Fitting a minibinder to arsenate reductase

The surface of arsenate reductase covered by this 81-residue minibinder centers on a helix rich in alanine and glutamate, flanked by the target's N-terminal loop and C-terminal end. Two binder helices lie against it.

Target sequence: MSTDNHWATDACTLPSEQQPLREAEFAELFAASLRSVERVAPTRLRLLLDASARAETVRLTEAESSCCSFFTFTIGEAAPGRIGVDIAVPRAQVPVLDGLARQASALVRP

Starting binder: SPKRLEIIITAEELRHSPREIFELAAKLAGRELDYEDMSNVSNGYINGLALAKDARADSKPRIVLTQDEKGIVSIEIELLN

Folding the sequences together gives this model.
Amino acid sequence: MSTDNHWATDACTLPSEQQPLREAEFAELFAASLRSVERVAPTRLRLLLDASARAETVRLTEAESSCCSFFTFTIGEAAPGRIGVDIAVPRAQVPVLDGLARQASALVRP
Amino acid sequence: SPKRLEIIITAEELRHSPREIFELAAKLAGRELDYEDMSNVSNGYINGLALAKDARADSKPRIVLTQDEKGIVSIEIELLN
Repeated sequence: MSTDNHWATDACTLPSEQQPLREAEFAELFAASLRSVERVAPTRLRLLLDASARAETVRLTEAESSCCSFFTFTIGEAAPGRIGVDIAVPRAQVPVLDGLARQASALVRP
Repeated sequence: SPKRLEIIITAEELRHSPREIFELAAKLAGRELDYEDMSNVSNGYINGLALAKDARADSKPRIVLTQDEKGIVSIEIELLN
């Protein structure tokens, strides 16, 4: 029943009381638009989302980079109707990426 | 004294409304949510999204918001068969 879904850590440079909301917003984005999750390396995660999610994806990733500067998000066109999001972290933050990948995998649309 | 709010929504509404869920929780509490409340609501919402992901099309999620005797707010999402 209860699963701890929090992946953000004290490692973020600007802790935010809105962090729980942002985690929920990423979850909503994934449940609505996430089509595939690929862990390309321990430090790299690649997501494919519906192109309709572009604006929200940009907003959320920019907010997260502002708070947690160790994330590198790269967003681009992946295919007609799809966008790709590449997520990279330093080796020290692999546990954070693990949590994010776990959340994404739980919510990816079949 | 404890407070409880039950709302039946569509799975689509659940997927589109994280801010709305936090607003309902704040309304139930009669105050702005603190970090613990925000964390509890976020966790329950995310668990509910995961539950609804594999649900049958005719399932109807029920949102249950509570405030316990200590004033702590939480959410549970159930699927009604």

All structures and outcomes here come from computer prediction, with nothing measured at the bench. Each variant is made from, and compared with, the best design so far. Mutations are always in the binder.

Problem: K53, on the binder's second helix, rests against target A106 and L107. Does K53R damage the interface?

Solution: No, binding is predicted to hold. Arginine keeps those contacts and hydrogen-bonds to the target backbone at S105 and A106, but brings no clear gain and is not kept.

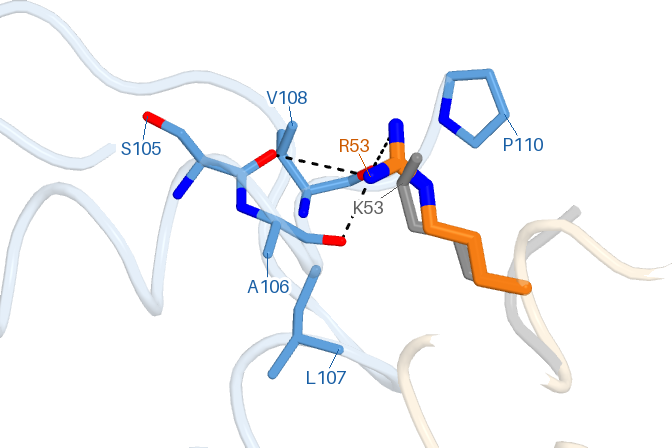
K53R beside target S105, A106 and L107, with the old side chain gray, the new one orange and target residues blue. The close-ups each come from a single predicted structure, whose polar contacts are dashed; the discussion ignores those that don't recur across predictions.

Problem: Binder N43 hydrogen-bonds to target T3 and N5, binder N47 to N5 as well, and binder Y45 touches target A24. If we make N43L+Y45N+N47T, do we lose affinity?

Solution: Yes, predicted affinity falls sharply, and no reliable complex emerges. Leucine cannot make asparagine's side-chain hydrogen bonds, though any of these mutations could be responsible.

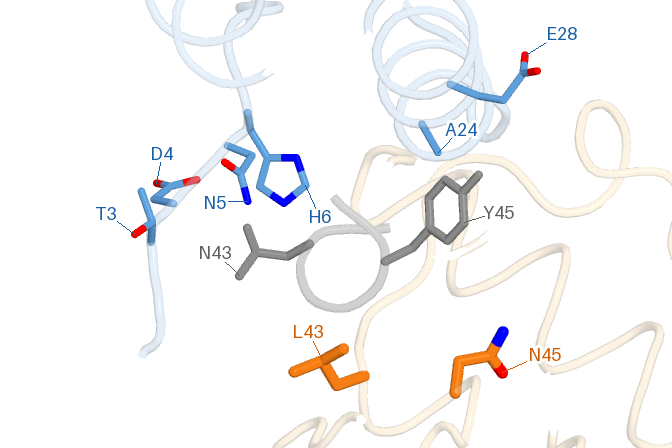
N43L and Y45N near target T3, N5 and A24, with the variant laid onto the earlier design's pose.

Problem: Binder I46 nestles among target N5, E23, A24 and A27. Does I46N improve affinity?

Solution: No, predicted affinity drops steeply, and the binder's placement becomes uncertain. A polar amide probably pays to shed water here and gets little back from the alanine methyl groups.

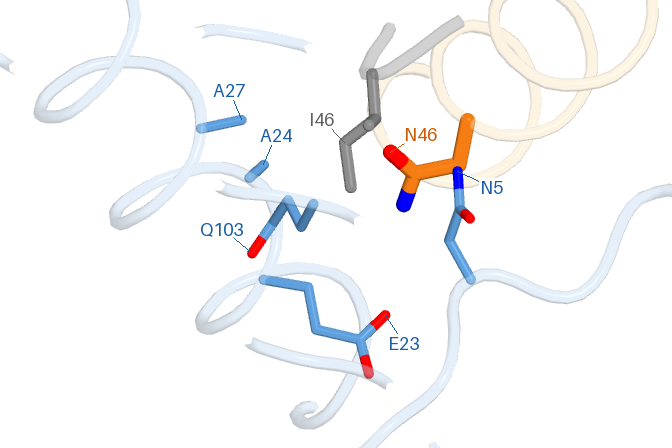
I46N among target N5, E23, A24 and A27.

Problem: Binder K53 still lies on target A106 and L107. Is complex formation favored or disfavored by K53L?

Solution: Neither, by prediction. Leucine touches target A31, L107 and R109, while binder N43 loses its backbone hydrogen bond to target N5. The lysine's charge seems dispensable.

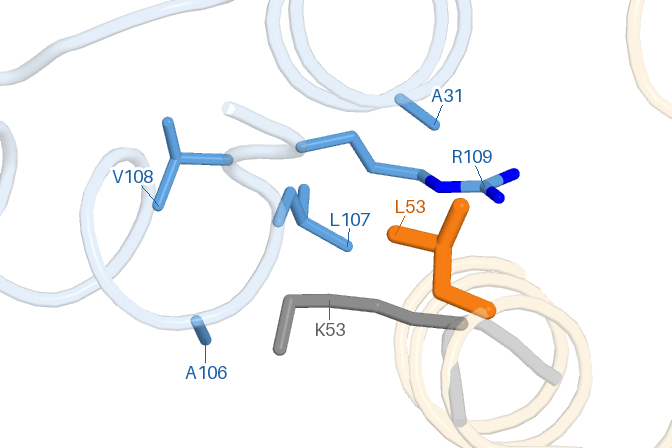
K53L near target A31, L107 and R109.

Problem: Could K53W, putting a large ring where lysine meets target A106 and L107, boost binding?

Solution: No, modelled binding stays level. Tryptophan leans on target A31 and R109 instead, apparently an even trade. The starting binder remains the best design so far.

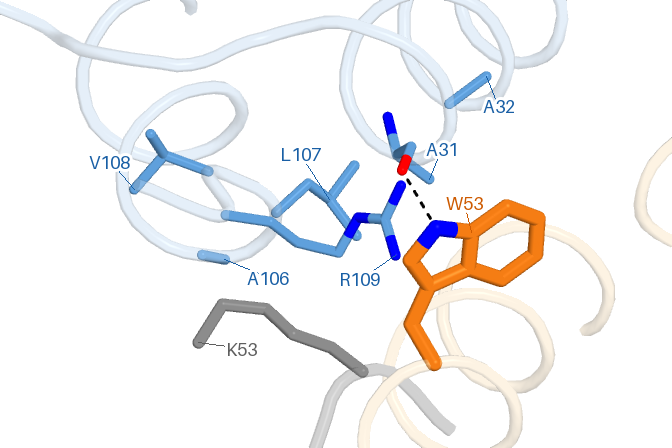
K53W near target A31, L107 and R109.

Problem: Binder S42 touches target P20 and hydrogen-bonds to its backbone, while binder Y45 and I46 meet around target A24. Does S42W+Y45V+I46L damage the interface?

Solution: Yes, predicted binding suffers badly, leaving no trustworthy arrangement. Tryptophan may be too bulky for serine's place, but its effect cannot be separated from the others.

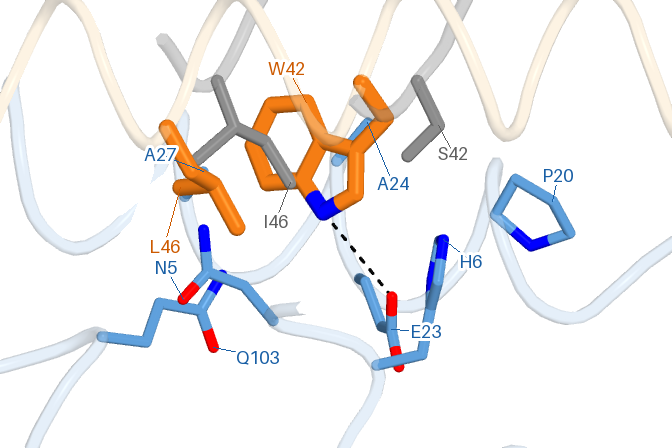
S42W and I46L near target P20, E23 and A24.

Problem: P18, on the binder's first helix, touches target A24, E25 and E28. Binder G44 has no steady partner, and binder K53 meets target A106 and L107. If we make P18V+G44A+K53R, do we lose affinity?

Solution: No, predicted affinity rises greatly, and this becomes the best design so far. V18 touches target A24 and E28, and the backbones of binder S17 and V18 hydrogen-bond to E28. R53 bonds to the backbone of target V108, A44 stays off the target, and binder Y45 shifts from target A24 to E28.

Replacing proline frees a backbone NH for glutamate, and alanine may steady the second helix. Neither mutation is tested alone, so the credit stays with the combination.

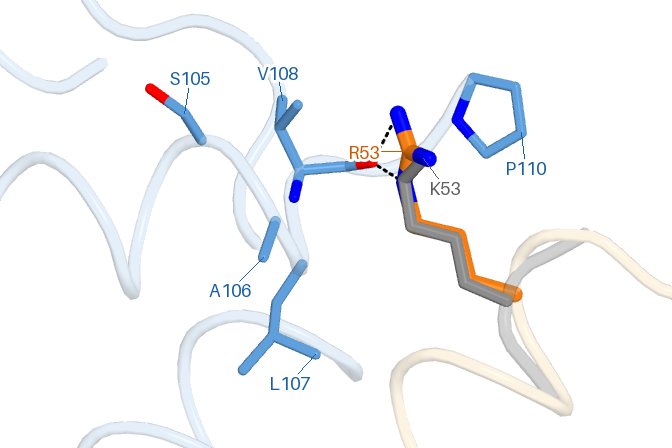
K53R beside target L107 and V108.

Problem: Binder I46 now contacts target N5, A24 and A27. Does I46A improve affinity?

Solution: No, computed affinity is steady, so isoleucine stays. Alanine reaches only target N5. Set beside I46N, this suggests polarity costs more than lost bulk, although the improved design may simply be more forgiving.

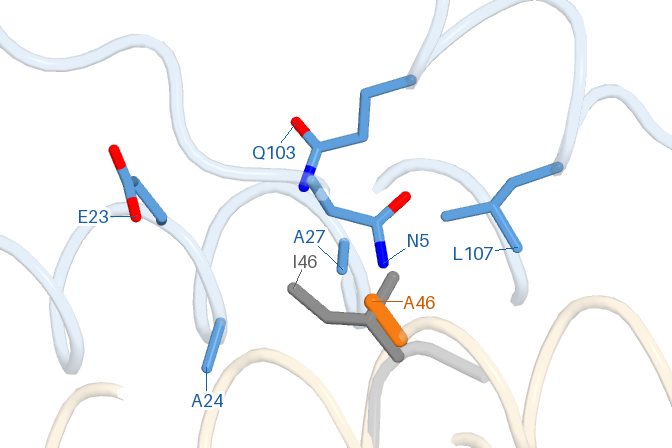
I46A near target N5, A24 and A27.

Problem: Binder R19 forms a salt bridge with target E25 but sits near the target's positive R59. Is complex formation favored or disfavored by R19Y?

Solution: Neither, in the prediction. Tyrosine lies against target L21 and E25 and hydrogen-bonds to E25 and R59, plausibly offsetting the lost salt bridge. Arginine stays.

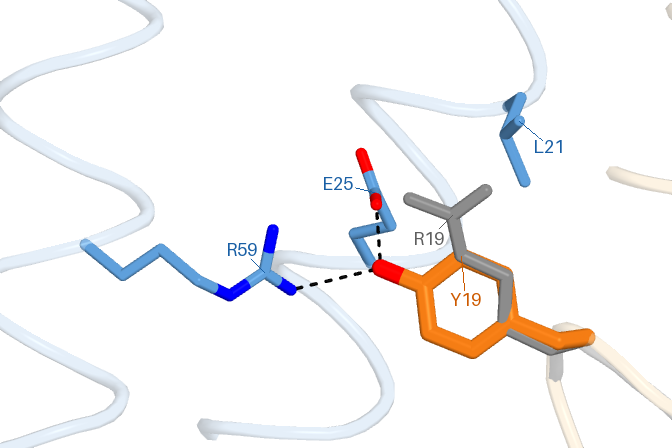
R19Y beside target L21, E25 and R59.

Problem: Binder V18 sits against target A24 and E28, bonding to E28 through its backbone. Could V18W boost binding?

Solution: No, it greatly reduces predicted binding. Tryptophan touches target L21, E25 and E28 and has a hydrogen bond to E28, but the backbone bond is gone. Both it and binder I46 lose target A24, suggesting that the ring pushes the helices out of position.

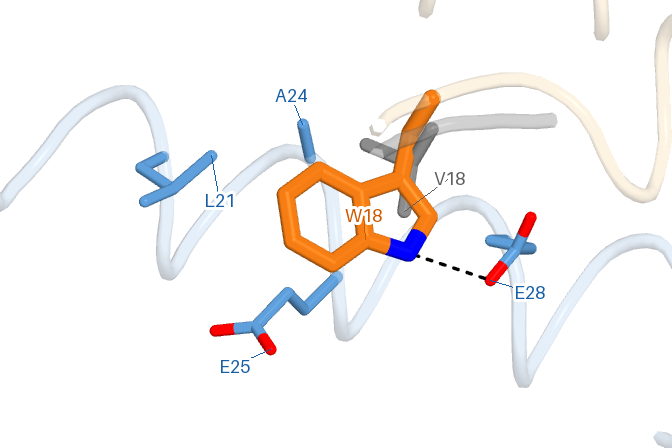
V18W among target L21, A24, E25 and E28.

Problem: Binder V18 and Y45 both touch target E28, while binder R53 holds target L107 and V108. Does V18N+Y45L+R53K damage the interface?

Solution: Yes, binding is expected to suffer. N18 preserves valine's contacts and K53 still bonds to target V108, but L45 has no steady contact. Lost tyrosine packing or added polarity beside target A24 could contribute.

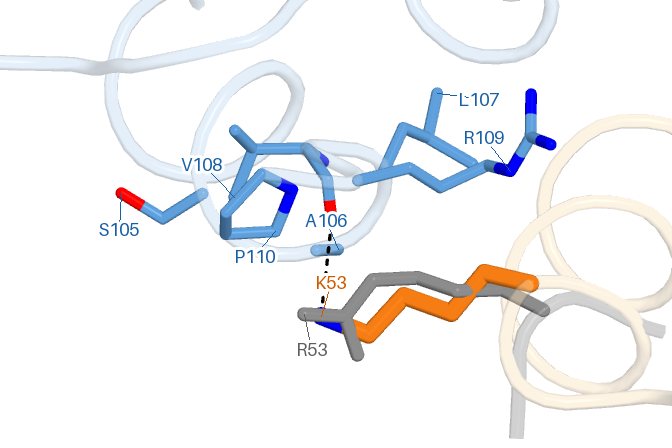
R53K near target L107, V108 and R109.

Problem: I75, on the binder's third strand, makes no lasting contact with the target. If we make I75M, do we lose affinity?

Solution: No, we gain predicted affinity, and I75M joins the best design so far. Methionine also stays off the target, but binder V18 picks up target E25 and binder I46 regains target E23. The effect looks indirect, perhaps an adjustment within the binder's fold.

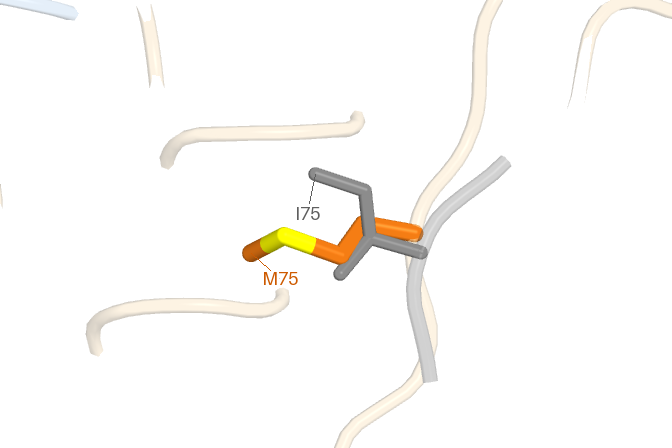
I75M, with no target residue close enough to draw.

Problem: Binder N47 hydrogen-bonds to target N5. Does the longer amide of N47Q improve affinity?

Solution: No, modelled affinity is steady, and asparagine stays. Glutamine only grazes target S2, T3 and N5, and binder N43 loses its bonds to the target backbone. The contacts do not explain why this costs so little.

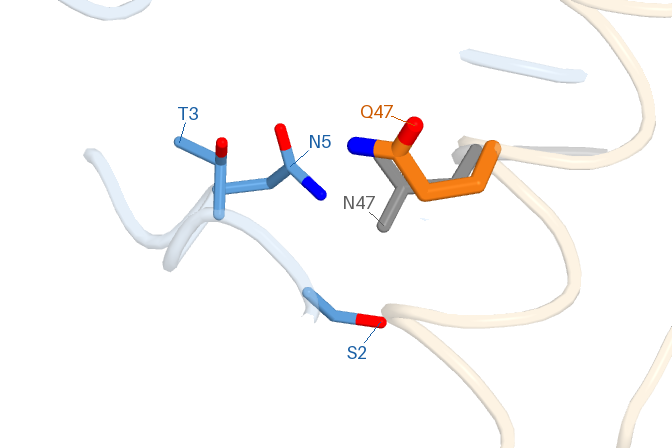
N47Q beside target S2, T3 and N5.

Problem: Binder Y35 covers target S16, E17 and P20, binder Y45 meets target E28, and binder R53 holds target L107 and V108. Is complex formation favored or disfavored by Y35R+Y45K+R53I?

Solution: Strongly disfavored in the prediction, with no dependable placement. Changing contacts all along the second helix may remove too much support at once.

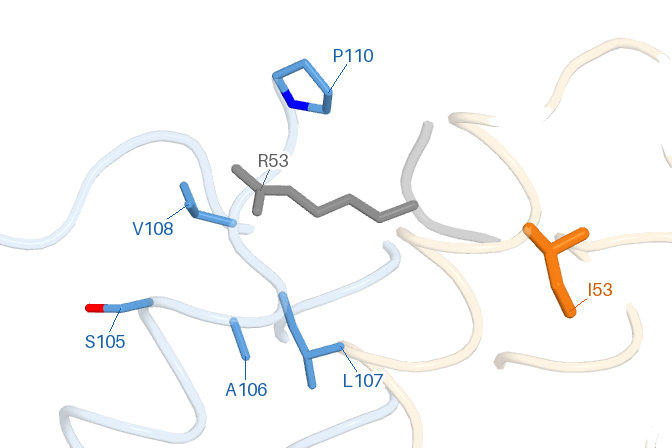
R53I near target L107 and V108, with the variant laid onto the earlier design's pose.

Problem: Binder R53 touches target L107 and hydrogen-bonds to the backbone of target V108. Could R53F boost binding?

Solution: No, it reduces predicted binding. Phenylalanine meets target L107 and R109 but cannot supply that hydrogen bond. Leucine and tryptophan may have been harmless earlier because the starting lysine had no such bond to lose.

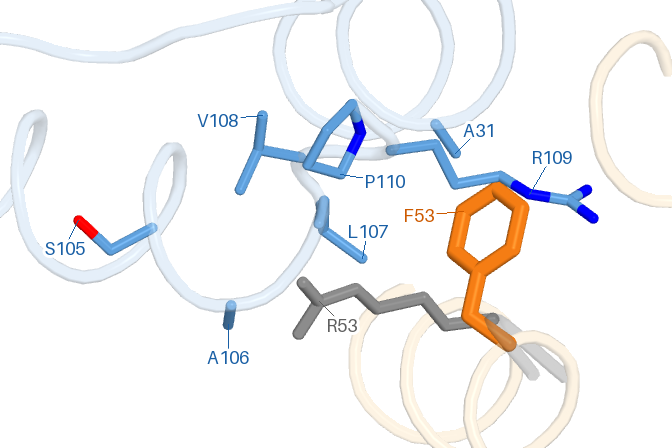
R53F near target L107, V108 and R109.

Problem: Binder R19 still pairs with target E25, close to target R59. With M75 now in the binder, does R19Y damage the interface?

Solution: No, binding is again predicted to hold. Tyrosine bonds to both target residues, and binder Y45 bonds to target E28, while binder V18 loses target E25. The changes seem to balance, and the variant is set aside.

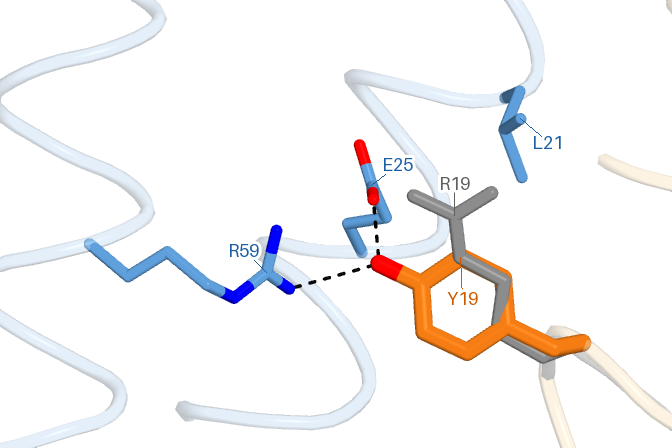
R19Y with target L21, E25 and R59.

Problem: If we make R19H, replacing that same salt bridge to target E25, do we lose affinity?

Solution: No, computed affinity is kept, though arginine again stays. Histidine rests on target L21 and E25 and hydrogen-bonds to E25, so a full positive charge appears optional.

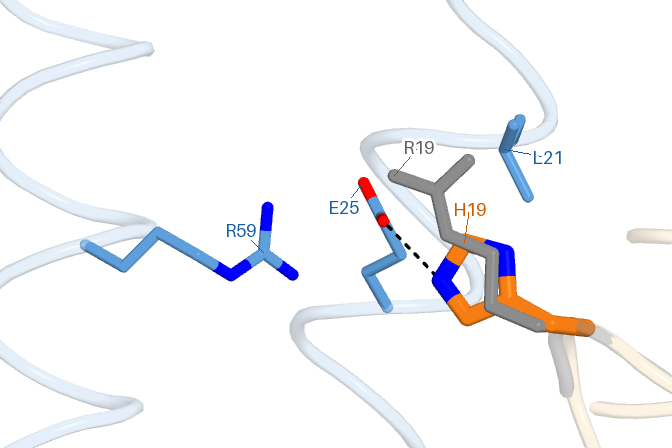
R19H beside target L21, E25 and R59.

Problem: Binder S17 bonds through its backbone to target E28, binder R53 holds target L107 and V108, and the binder's loop residue D54 brushes target P110. Does S17A+R53K+D54G improve affinity?

Solution: No, predicted affinity plunges, and no convincing complex forms. Serine may help cap the first helix and glycine may loosen the loop, but the cause is unresolved.

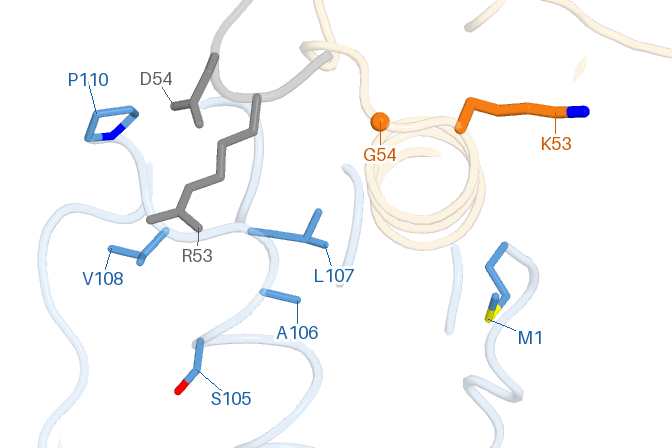
R53K and D54G near target V108 and P110, with the variant laid onto the earlier design's pose.

The best design overall carries P18V+G44A+K53R+I75M. It has a confidently modelled interface and is predicted to bind far better than the start.

Final binder: SPKRLEIIITAEELRHSVREIFELAAKLAGRELDYEDMSNVSNAYINGLALARDARADSKPRIVLTQDEKGIVSMEIELLN

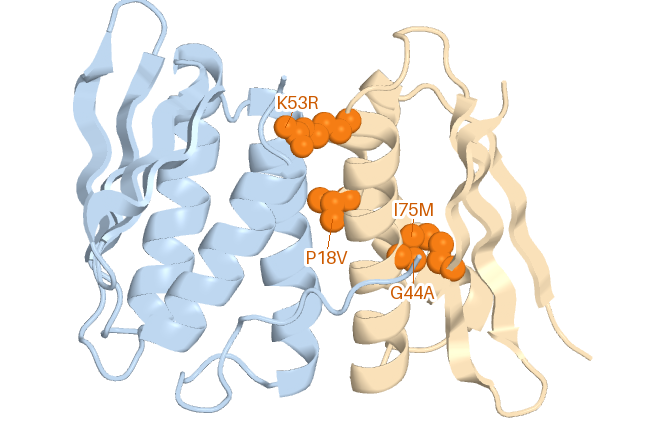
The final complex, with the target pale blue, the binder pale orange and side chains that differ from the start as orange spheres.

The predictions favor a binder whose first helix offers backbone hydrogen bonds to target E28 from positions 17 and 18, with a compact residue such as valine at 18. Binder position 19 can be arginine, tyrosine or histidine, each a polar partner for target E25. Away from the interface, methionine is favored at 75.

On the second helix, they favor a nonpolar residue at 46 and arginine at 53, reaching the backbone of target V108. Binder Y35, S42, N43 and Y45 are sensible to keep for their packing and hydrogen bonds, though they change only alongside other mutations. The predictions argue against tryptophan at 18, asparagine at 46, phenylalanine at 53, and replacing several contacting residues at once.